Biochemist: The target is an SRPBCC domain-containing protein from Mycobacteriales, possibly just one domain of it. We start with a 76-residue minibinder.

Target: MLAREIRTEVRIAAPPQRVWAVLTDFGTYGQWNPFFVAVTGVAEPGAALSLRTKLFERSTPRNFAVTVRVADPARKLEWGGGLGIPRLMDGVHGFELTADGGGTAVRHYERLTGLLVPPAGRLVSTLEKRYLTLNDALRRRAEQIAP

Starting binder: MTEKELRKKLKALMKVMSKLFEEEMASGNASPKKMRKIKKVMDAISKAKVEEDLDEIYELIFSLLSDDDDDDDDDN

Predicted complex (target, then binder):
């Protein structure tokens, strides 16, 4: 089974607790998140999330049901599984938060597995670009929410 | 991307999709909706001529992997 990882980073001038609050306020994703345009669910391990996702900026949003794997407050949010054909492609998607001088360093990552991973290098590059855009939106949202 | 690189990628994608199609056909639980989505992907691969055609293929794969109904306009 072949695997590919997307790893991005962003520094946010807000404490990890505030970044966590933005990341886990799923009902407001449509106000800021350009990739996950609507999310329902709760940030608890084992819970289902419904992710309405745009692959490209002008794409028709598609719905994915995933399972929360990790929800460590102000430290790590991770979900995965539940894609319709896991042998074809499956993903584990996550955000790790580390306190950094009054702000937060965020690692935003995804590990993709499956039969499509070797021939889909441009898809992986597309997702990375979308995640960089998500990172900027997260930063703006978290820095905009004052104490 | 060169034309040769594109054709190699398209051939690899078709090989994966053809295998998936055969496995779905052989299962006792073949889904007509899933089969239609797989065929849409395979058709798009067979018609692709330029690198930009990969975007349509990826959109169709995204739809195949999603929970969404194939009806894009059922609410309007």
């Amino acid at each position: 089974m072949l695997a590919r990882e997307i790893r991005t980073e962003v520094r946010i001038a807000a404490p990890p607790q505030r970044v966590w609050a933005v990341l886990t306020d799923f009902g407001t994703y449509g106000q800021w998140n350009p990739f996950f345009v609507a999310v329902t669910g709760v940030a608890e391990p084992g819970a289902a999330l419904s992710l309405r996702t745009k692959l490209f900026e002008r794409s028709t949003p598609r719905n994915f049901a995933v399972t929360v794997r990790v929800a460590d407050p102000a430290r790590k949010l991770e979900w995965g599984g539940g894609l319709g054909i896991p042998r074809l492609m499956d993903g584990v998607h996550g955000f790790e938060l580390t306190a950094d001088g009054g702000g937060t360093a965020v690692r935003h990552y995804e590990r993709l597995t499956g039969l499509l991973v070797p021939p889909a290098g441009r898809l992986v590059s597309t997702l990375e670009k979308r995640y960089l855009t998500l990172n900027d939106a997260l930063r703006r949202r978290a820095e905009q929410i004052a104490p | 991307m060169t034309e040769k690189e594109l054709r190699k990628k398209l051939k690899a994608l078709m090989k994966v999709m053809s295998k998936l199609f055969e496995e779905e056909m052989a299962s006792g639980n073949a889904s007509p909706k899933k089969m239609r989505k797989i065929k849409k992907v395979m058709d798009a691969i067979s018609k692709a001529k330029v690198e930009e055609d990969l975007d349509e293929i990826y959109e169709l794969i995204f739809s195949l992997l999603s929970d969404d109904d194939d009806d894009d306009d059922d609410d309007n």

What is the site like?

Structural biologist: It is largely hydrophobic, with target residues Leu55, Phe56, Phe64, Ile85, Leu116 and Leu123 alongside Arg62 and Arg122. The binder meets it mainly through its first and third helices and an acidic tail. All structures and binding effects here are computed, not measured, and may be mistaken.

Biochemist: Binder Tyr58, in the third helix, rests against target Arg122 and Leu123. Gain, loss or no change from Tyr58Lys?

Structural biologist: A large predicted loss. Lysine reaches target Phe56 and Thr126 and keeps Leu123, but leaves Arg122. A positive charge probably substitutes poorly for a ring beside that arginine.

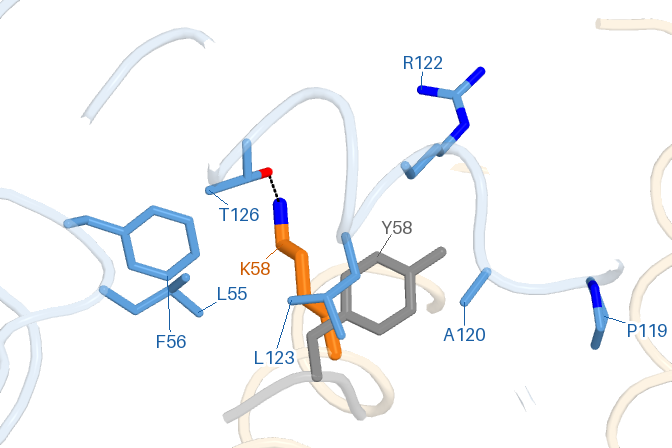
Tyr58Lys near target Phe56, Arg122, Leu123 and Thr126, with the old side chain gray, the new one orange and target residues blue. Here and below, any dashes link polar atoms that lie close in one sampled model; some don't hold up in repeat predictions, and the text doesn't count them.

Biochemist: Binder Lys9, in the first helix, grazes target Pro119, Gly121 and Arg122. Where does Lys9Tyr stand against the working design?

Structural biologist: Behind it, as predicted binding goes. The ring lies against target Pro119 and Ala120, so the contacts alone don't explain the loss.

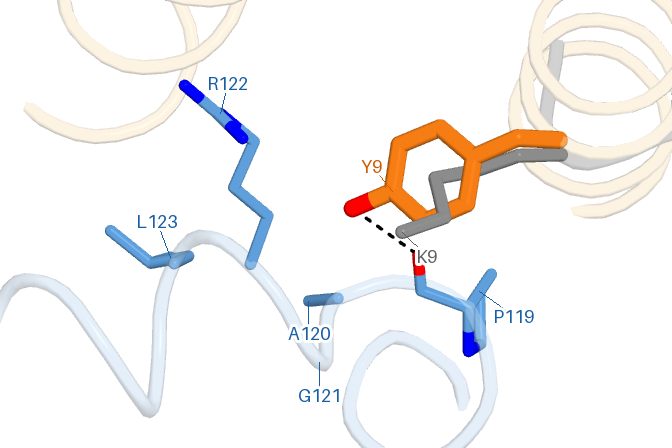
Lys9Tyr beside target Pro119, Ala120 and Arg122.

Biochemist: In the binder's tail, Asp67 hydrogen-bonds to the backbone of target Asn63 and Ala65. Keep or cut Asp67Thr?

Structural biologist: Keep; predicted binding improves, making this the working design. Threonine retains the backbone pairing with target Asn63, adds a hydrogen bond to that backbone and packs against Ala65. Its branched side chain may favor an extended shape along the target's strand.

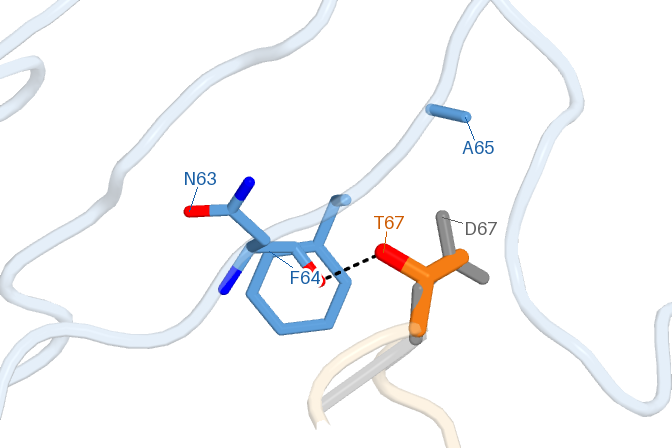
Asp67Thr with target Asn63, Phe64 and Ala65.

Biochemist: Binder Ala12 touches target Pro119, Asp55 forms a salt bridge with target Arg122, and Ser63 hydrogen-bonds to target Arg62. Does binding survive Ala12Leu, Asp55Arg and Ser63Val intact?

Structural biologist: No, it is predicted to weaken sharply, and the binder cannot be placed reliably. Facing one arginine with another is a plausible cause, but the mutations aren't separated.

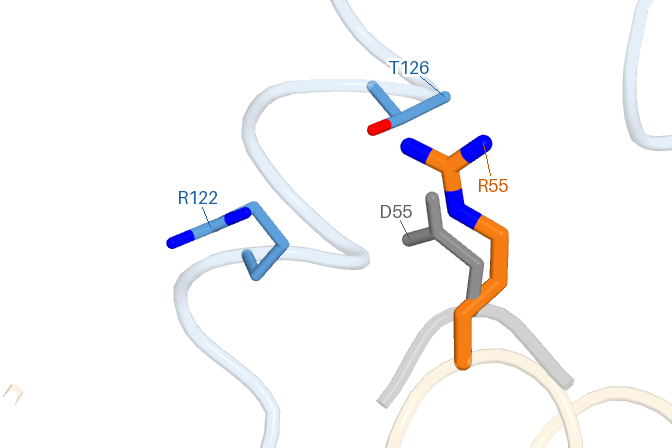
Asp55Arg near target Arg122 and Thr126.

Biochemist: Binder Lys9 now touches target Pro119 and lies near the like charge of target Arg4. Does Lys9Glu increase binding, decrease it or leave it unchanged?

Structural biologist: It is essentially unchanged in the prediction, so lysine stays. Glutamate keeps target Pro119 and hydrogen-bonds to the Arg122 backbone, but binder Phe62 loses target Met89, perhaps offsetting that.

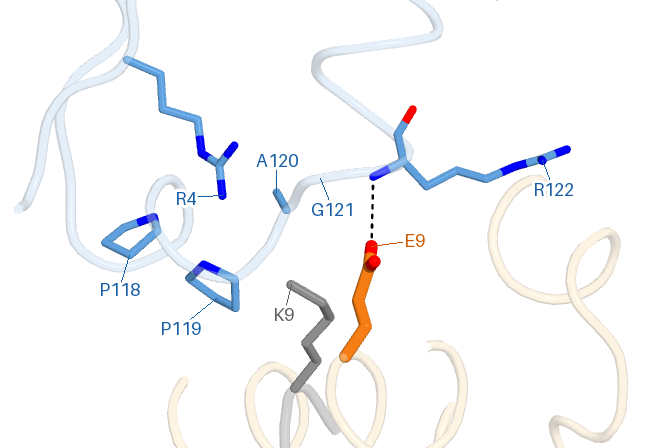
Lys9Glu among target Arg4, Pro119 and Arg122.

Biochemist: Binder Met17, in the first helix, leans on target Leu116. Any gain or loss from Met17Ile?

Structural biologist: No real predicted change, and methionine stays. Isoleucine meets the same leucine, so either hydrophobic side chain seems adequate.

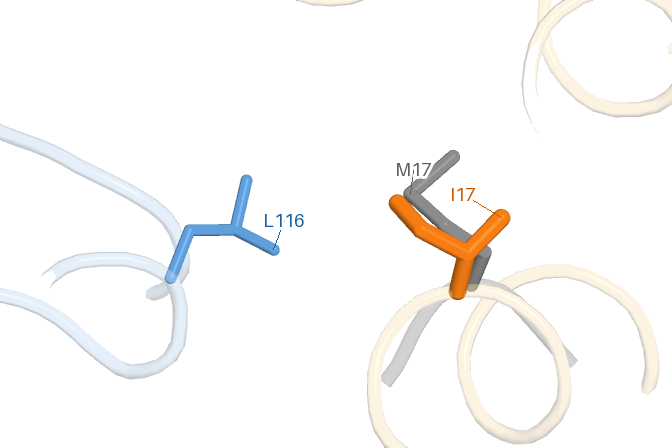
Met17Ile beside target Leu116.

Biochemist: Binder Glu59 touches target Phe56 and hydrogen-bonds to target Ser59. Binder Phe62 nestles among target Leu55, Phe64, Met89 and Leu123, while binder Asp74 pairs with target Arg62. Where does a variant with Glu59Gln, Phe62Leu and Asp74Ala stand?

Structural biologist: Far behind in predicted binding. The hydrogen bond and salt bridge disappear, and the leucine reaches only target Leu55. It probably underfills the pocket, though all three mutations could contribute.

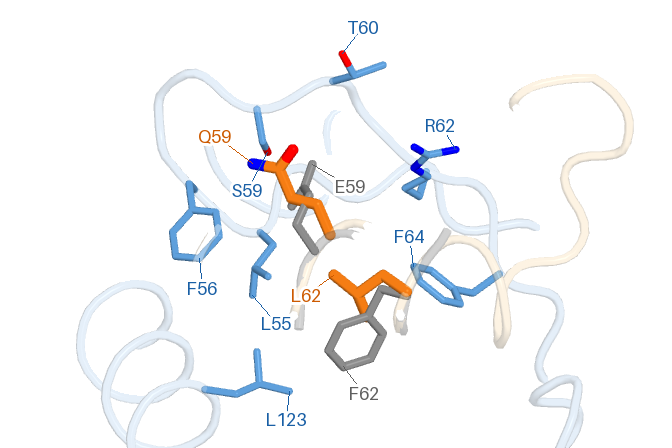
Phe62Leu and Glu59Gln with target Leu55, Phe56, Ser59 and Phe64.

Biochemist: Binder Asp55 and Asp68 form salt bridges with target Arg122 and Arg52, respectively, and binder Glu59 bonds to target Ser59. What's your call on Asp55Ser, Glu59Lys and Asp68Gly?

Structural biologist: Cut; predicted binding is much worse, with no trustworthy arrangement of the complex. Removing these acids while adding a lysine probably suits an arginine-rich site badly.

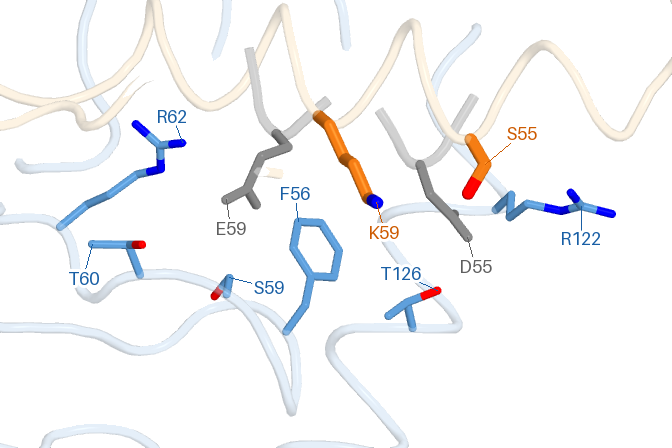
Glu59Lys and Asp55Ser near target Phe56, Ser59 and Arg122.

Biochemist: Back to binder Lys9, against target Pro119 and near Arg4. Does binding hold up with Lys9Met?

Structural biologist: No, it is expected to weaken. Methionine still touches the proline, so the contacts offer little explanation. Given the tyrosine result, this position may prefer a charged side chain.

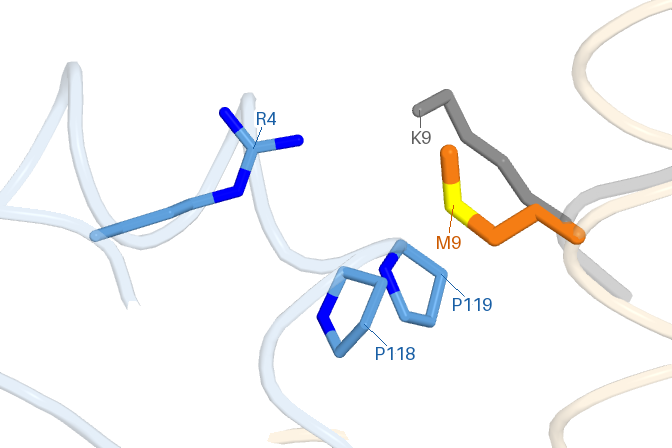
Lys9Met with target Arg4, Pro118 and Pro119.

Biochemist: Binder Lys9 touches target Pro119, Glu52 skims target Arg122, and Phe62 occupies the pocket by target Leu55 and Phe64. How would you classify binding with Lys9Glu, Glu52Asp and Phe62Trp?

Structural biologist: Increased, by prediction, and all three enter the working design. Tryptophan extends to target Phe35, Arg62 and Leu127, and hydrogen-bonds to Thr53. Binder Glu9 bonds to the target's Arg122 backbone, while binder Asp52 makes no lasting contact. Fuller pocket filling is an attractive explanation, since Lys9Glu alone is neutral, but no variant isolates the tryptophan.

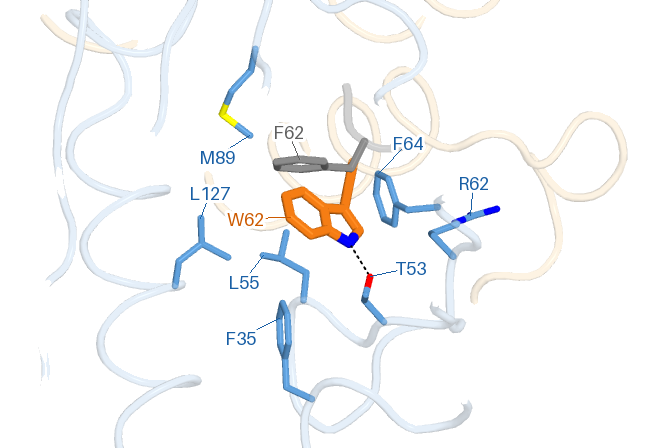
Phe62Trp among target Phe35, Thr53, Leu55, Phe64 and Leu127.

Biochemist: Binder Met1 brushes target Arg122, Leu54 packs against that arginine, and Glu59 bonds to target Ser59. Gain, loss or no change from Met1Ser, Leu54Tyr and Glu59Gln?

Structural biologist: A predicted loss. The new serine hydrogen-bonds to target Arg122 and the tyrosine rests on it, but glutamine drops the bond to target Ser59, which may outweigh them.

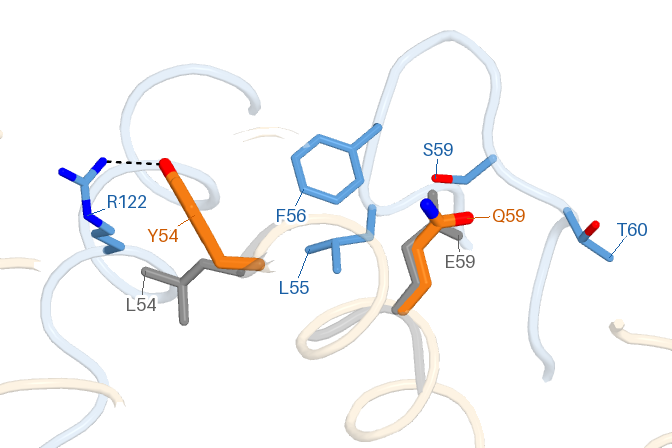
Glu59Gln and Leu54Tyr with target Phe56, Ser59 and Arg122.

Biochemist: Binder Leu54 and Tyr58 both contact target Arg122, the tyrosine also touching Ala120 and Leu123. Binder Glu59 still bonds to target Ser59. Where do Leu54Val, Tyr58Ile and Glu59Lys leave us?

Structural biologist: Behind the working design in predicted binding. Valine keeps target Arg122, and isoleucine spreads to target Leu55, Phe56 and Thr126. However, lysine loses the bond to target Ser59, and binder Glu9 loses its backbone partner. Broader packing apparently doesn't compensate.

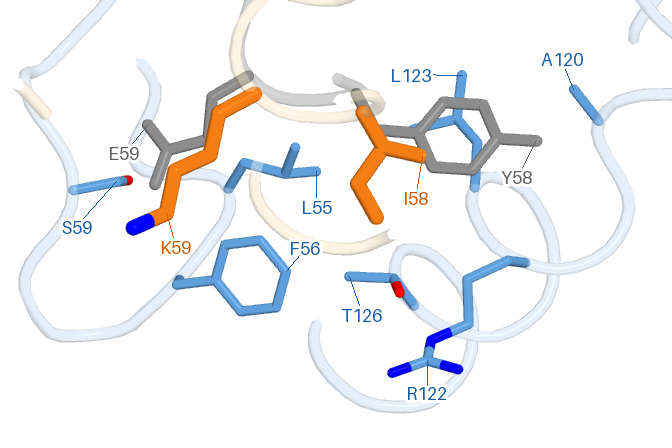
Tyr58Ile and Glu59Lys near target Leu55, Phe56, Ser59 and Arg122.

Biochemist: Binder Ala12 touches target Pro119, and Ser63 touches target Arg62. Binder Leu65 pairs backbones with target Gly84 and packs against Leu88 and Met89. Keep or cut Ala12Gly, Ser63Asn and Leu65Met?

Structural biologist: Keep; modelled binding improves, and this becomes the working design. Asparagine hydrogen-bonds to target Arg62, and methionine preserves leucine's contacts. Glycine hardly meets the proline, but binder Leu13 and Lys19 gain target Ala120 and Leu115, respectively. The first helix may settle closer, though no single mutation can take the credit.

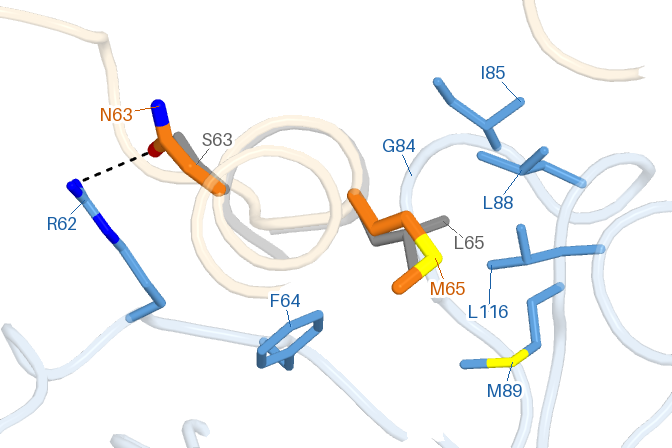
Leu65Met and Ser63Asn with target Arg62, Gly84, Leu88 and Met89.

Biochemist: Binder Leu20 sits against target Ile85 and Leu88, while Lys33 and Met35, in the binder's second helix, have no regular partners. Does binding survive Leu20Phe, Lys33Ile and Met35Ile?

Structural biologist: Yes, it is predicted to stay about level, so they aren't adopted. Phenylalanine covers the same residues, and neither isoleucine engages the target. The first helix seems merely to trade contacts, gaining target Leu116 while loosening at Leu115.

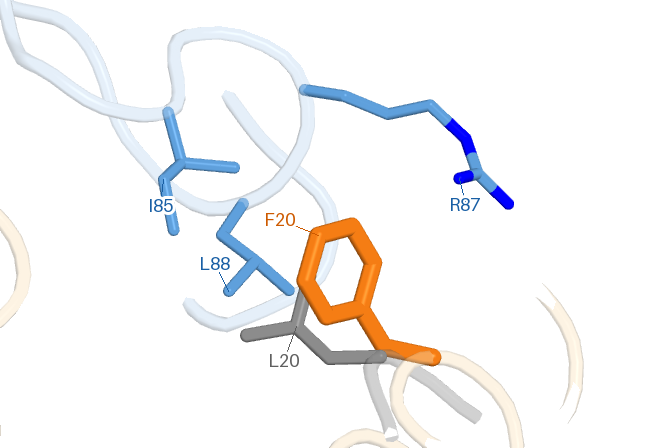
Leu20Phe beside target Ile85, Arg87 and Leu88.

Biochemist: From the same working design, take Leu20Phe and Met35Ile with Lys39Arg, at another binder position with no steady contact. Is binding up, down or unchanged?

Structural biologist: Effectively unchanged in the prediction, so the working design stands. The ring also reaches target Arg87, while binder Ile35 and Arg39 stay unengaged. This patch appears to tolerate extra bulk without rewarding it.

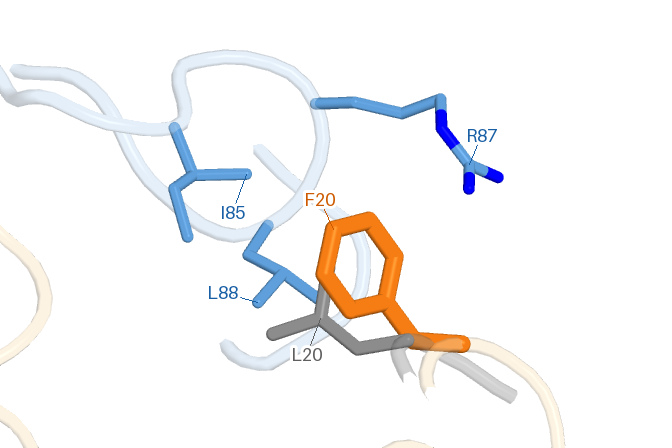
Leu20Phe with target Ile85, Arg87 and Leu88.

Biochemist: Binder Asp52 just brushes target Arg122, Glu59 bonds to target Ser59, and Ser66 touches target Phe64. Gain or loss from Asp52Met, Glu59Met and Ser66Ala?

Structural biologist: A computed loss. Binder Met52 finds no stable partner, and Ala66 adds contact with target Arg62. Binder Met59 packs against target Phe56 and Ser59 without the hydrogen bond. Every variant replacing Glu59 falls behind, which suggests it matters, although it never changes alone.

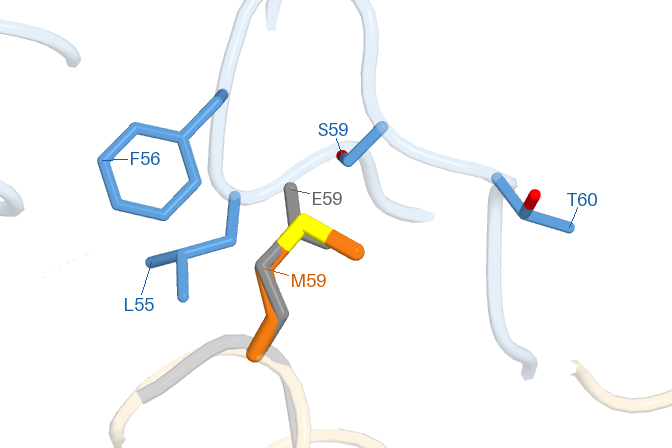
Glu59Met near target Leu55, Phe56 and Ser59.

Biochemist: Which design comes out best overall?

Structural biologist: The one carrying Lys9Glu, Ala12Gly, Glu52Asp, Phe62Trp, Ser63Asn, Leu65Met and Asp67Thr. Its predicted binding is far better than the start's, with a confidently modelled interface.

Final binder: MTEKELRKELKGLMKVMSKLFEEEMASGNASPKKMRKIKKVMDAISKAKVEDDLDEIYELIWNLMSTDDDDDDDDN

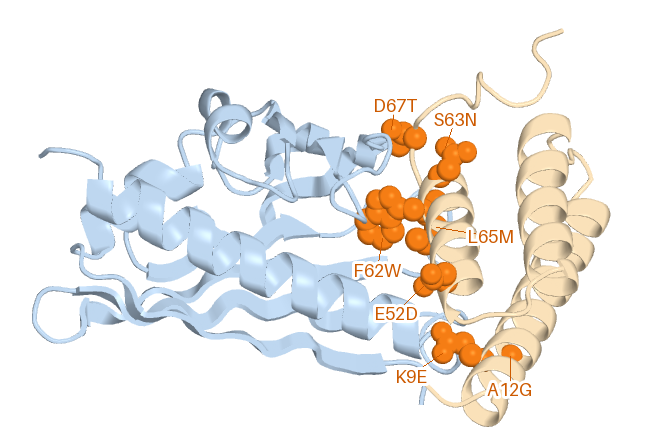
The final complex, with the target pale blue, the binder pale orange and side chains that differ from the start as orange spheres.

Biochemist: So what does this target want from a binder?

Structural biologist: The predictions favor a hydrophobic center with acidic residues around it. At binder position 62, they favor a large aromatic, with tryptophan reaching target Phe35 and Leu127. Binder Tyr58 covers target Arg122 and Leu123, while hydrophobic side chains at binder positions 13, 16, 20, 61, 64 and 65 line the target's loops.

Around that center, they favor binder Glu51, Asp55 and Asp68 facing target arginines, Glu59 bonding to target Ser59, Asn63 bonding to target Arg62, and Thr67 along the target's strand. Much of this rests on combined mutations or modelled contacts alone. They argue against lysine at binder position 58, tyrosine or methionine at 9, and, less directly, against shrinking residue 62 or replacing the interface acids at 55, 59 and 68 with neutral or positive side chains.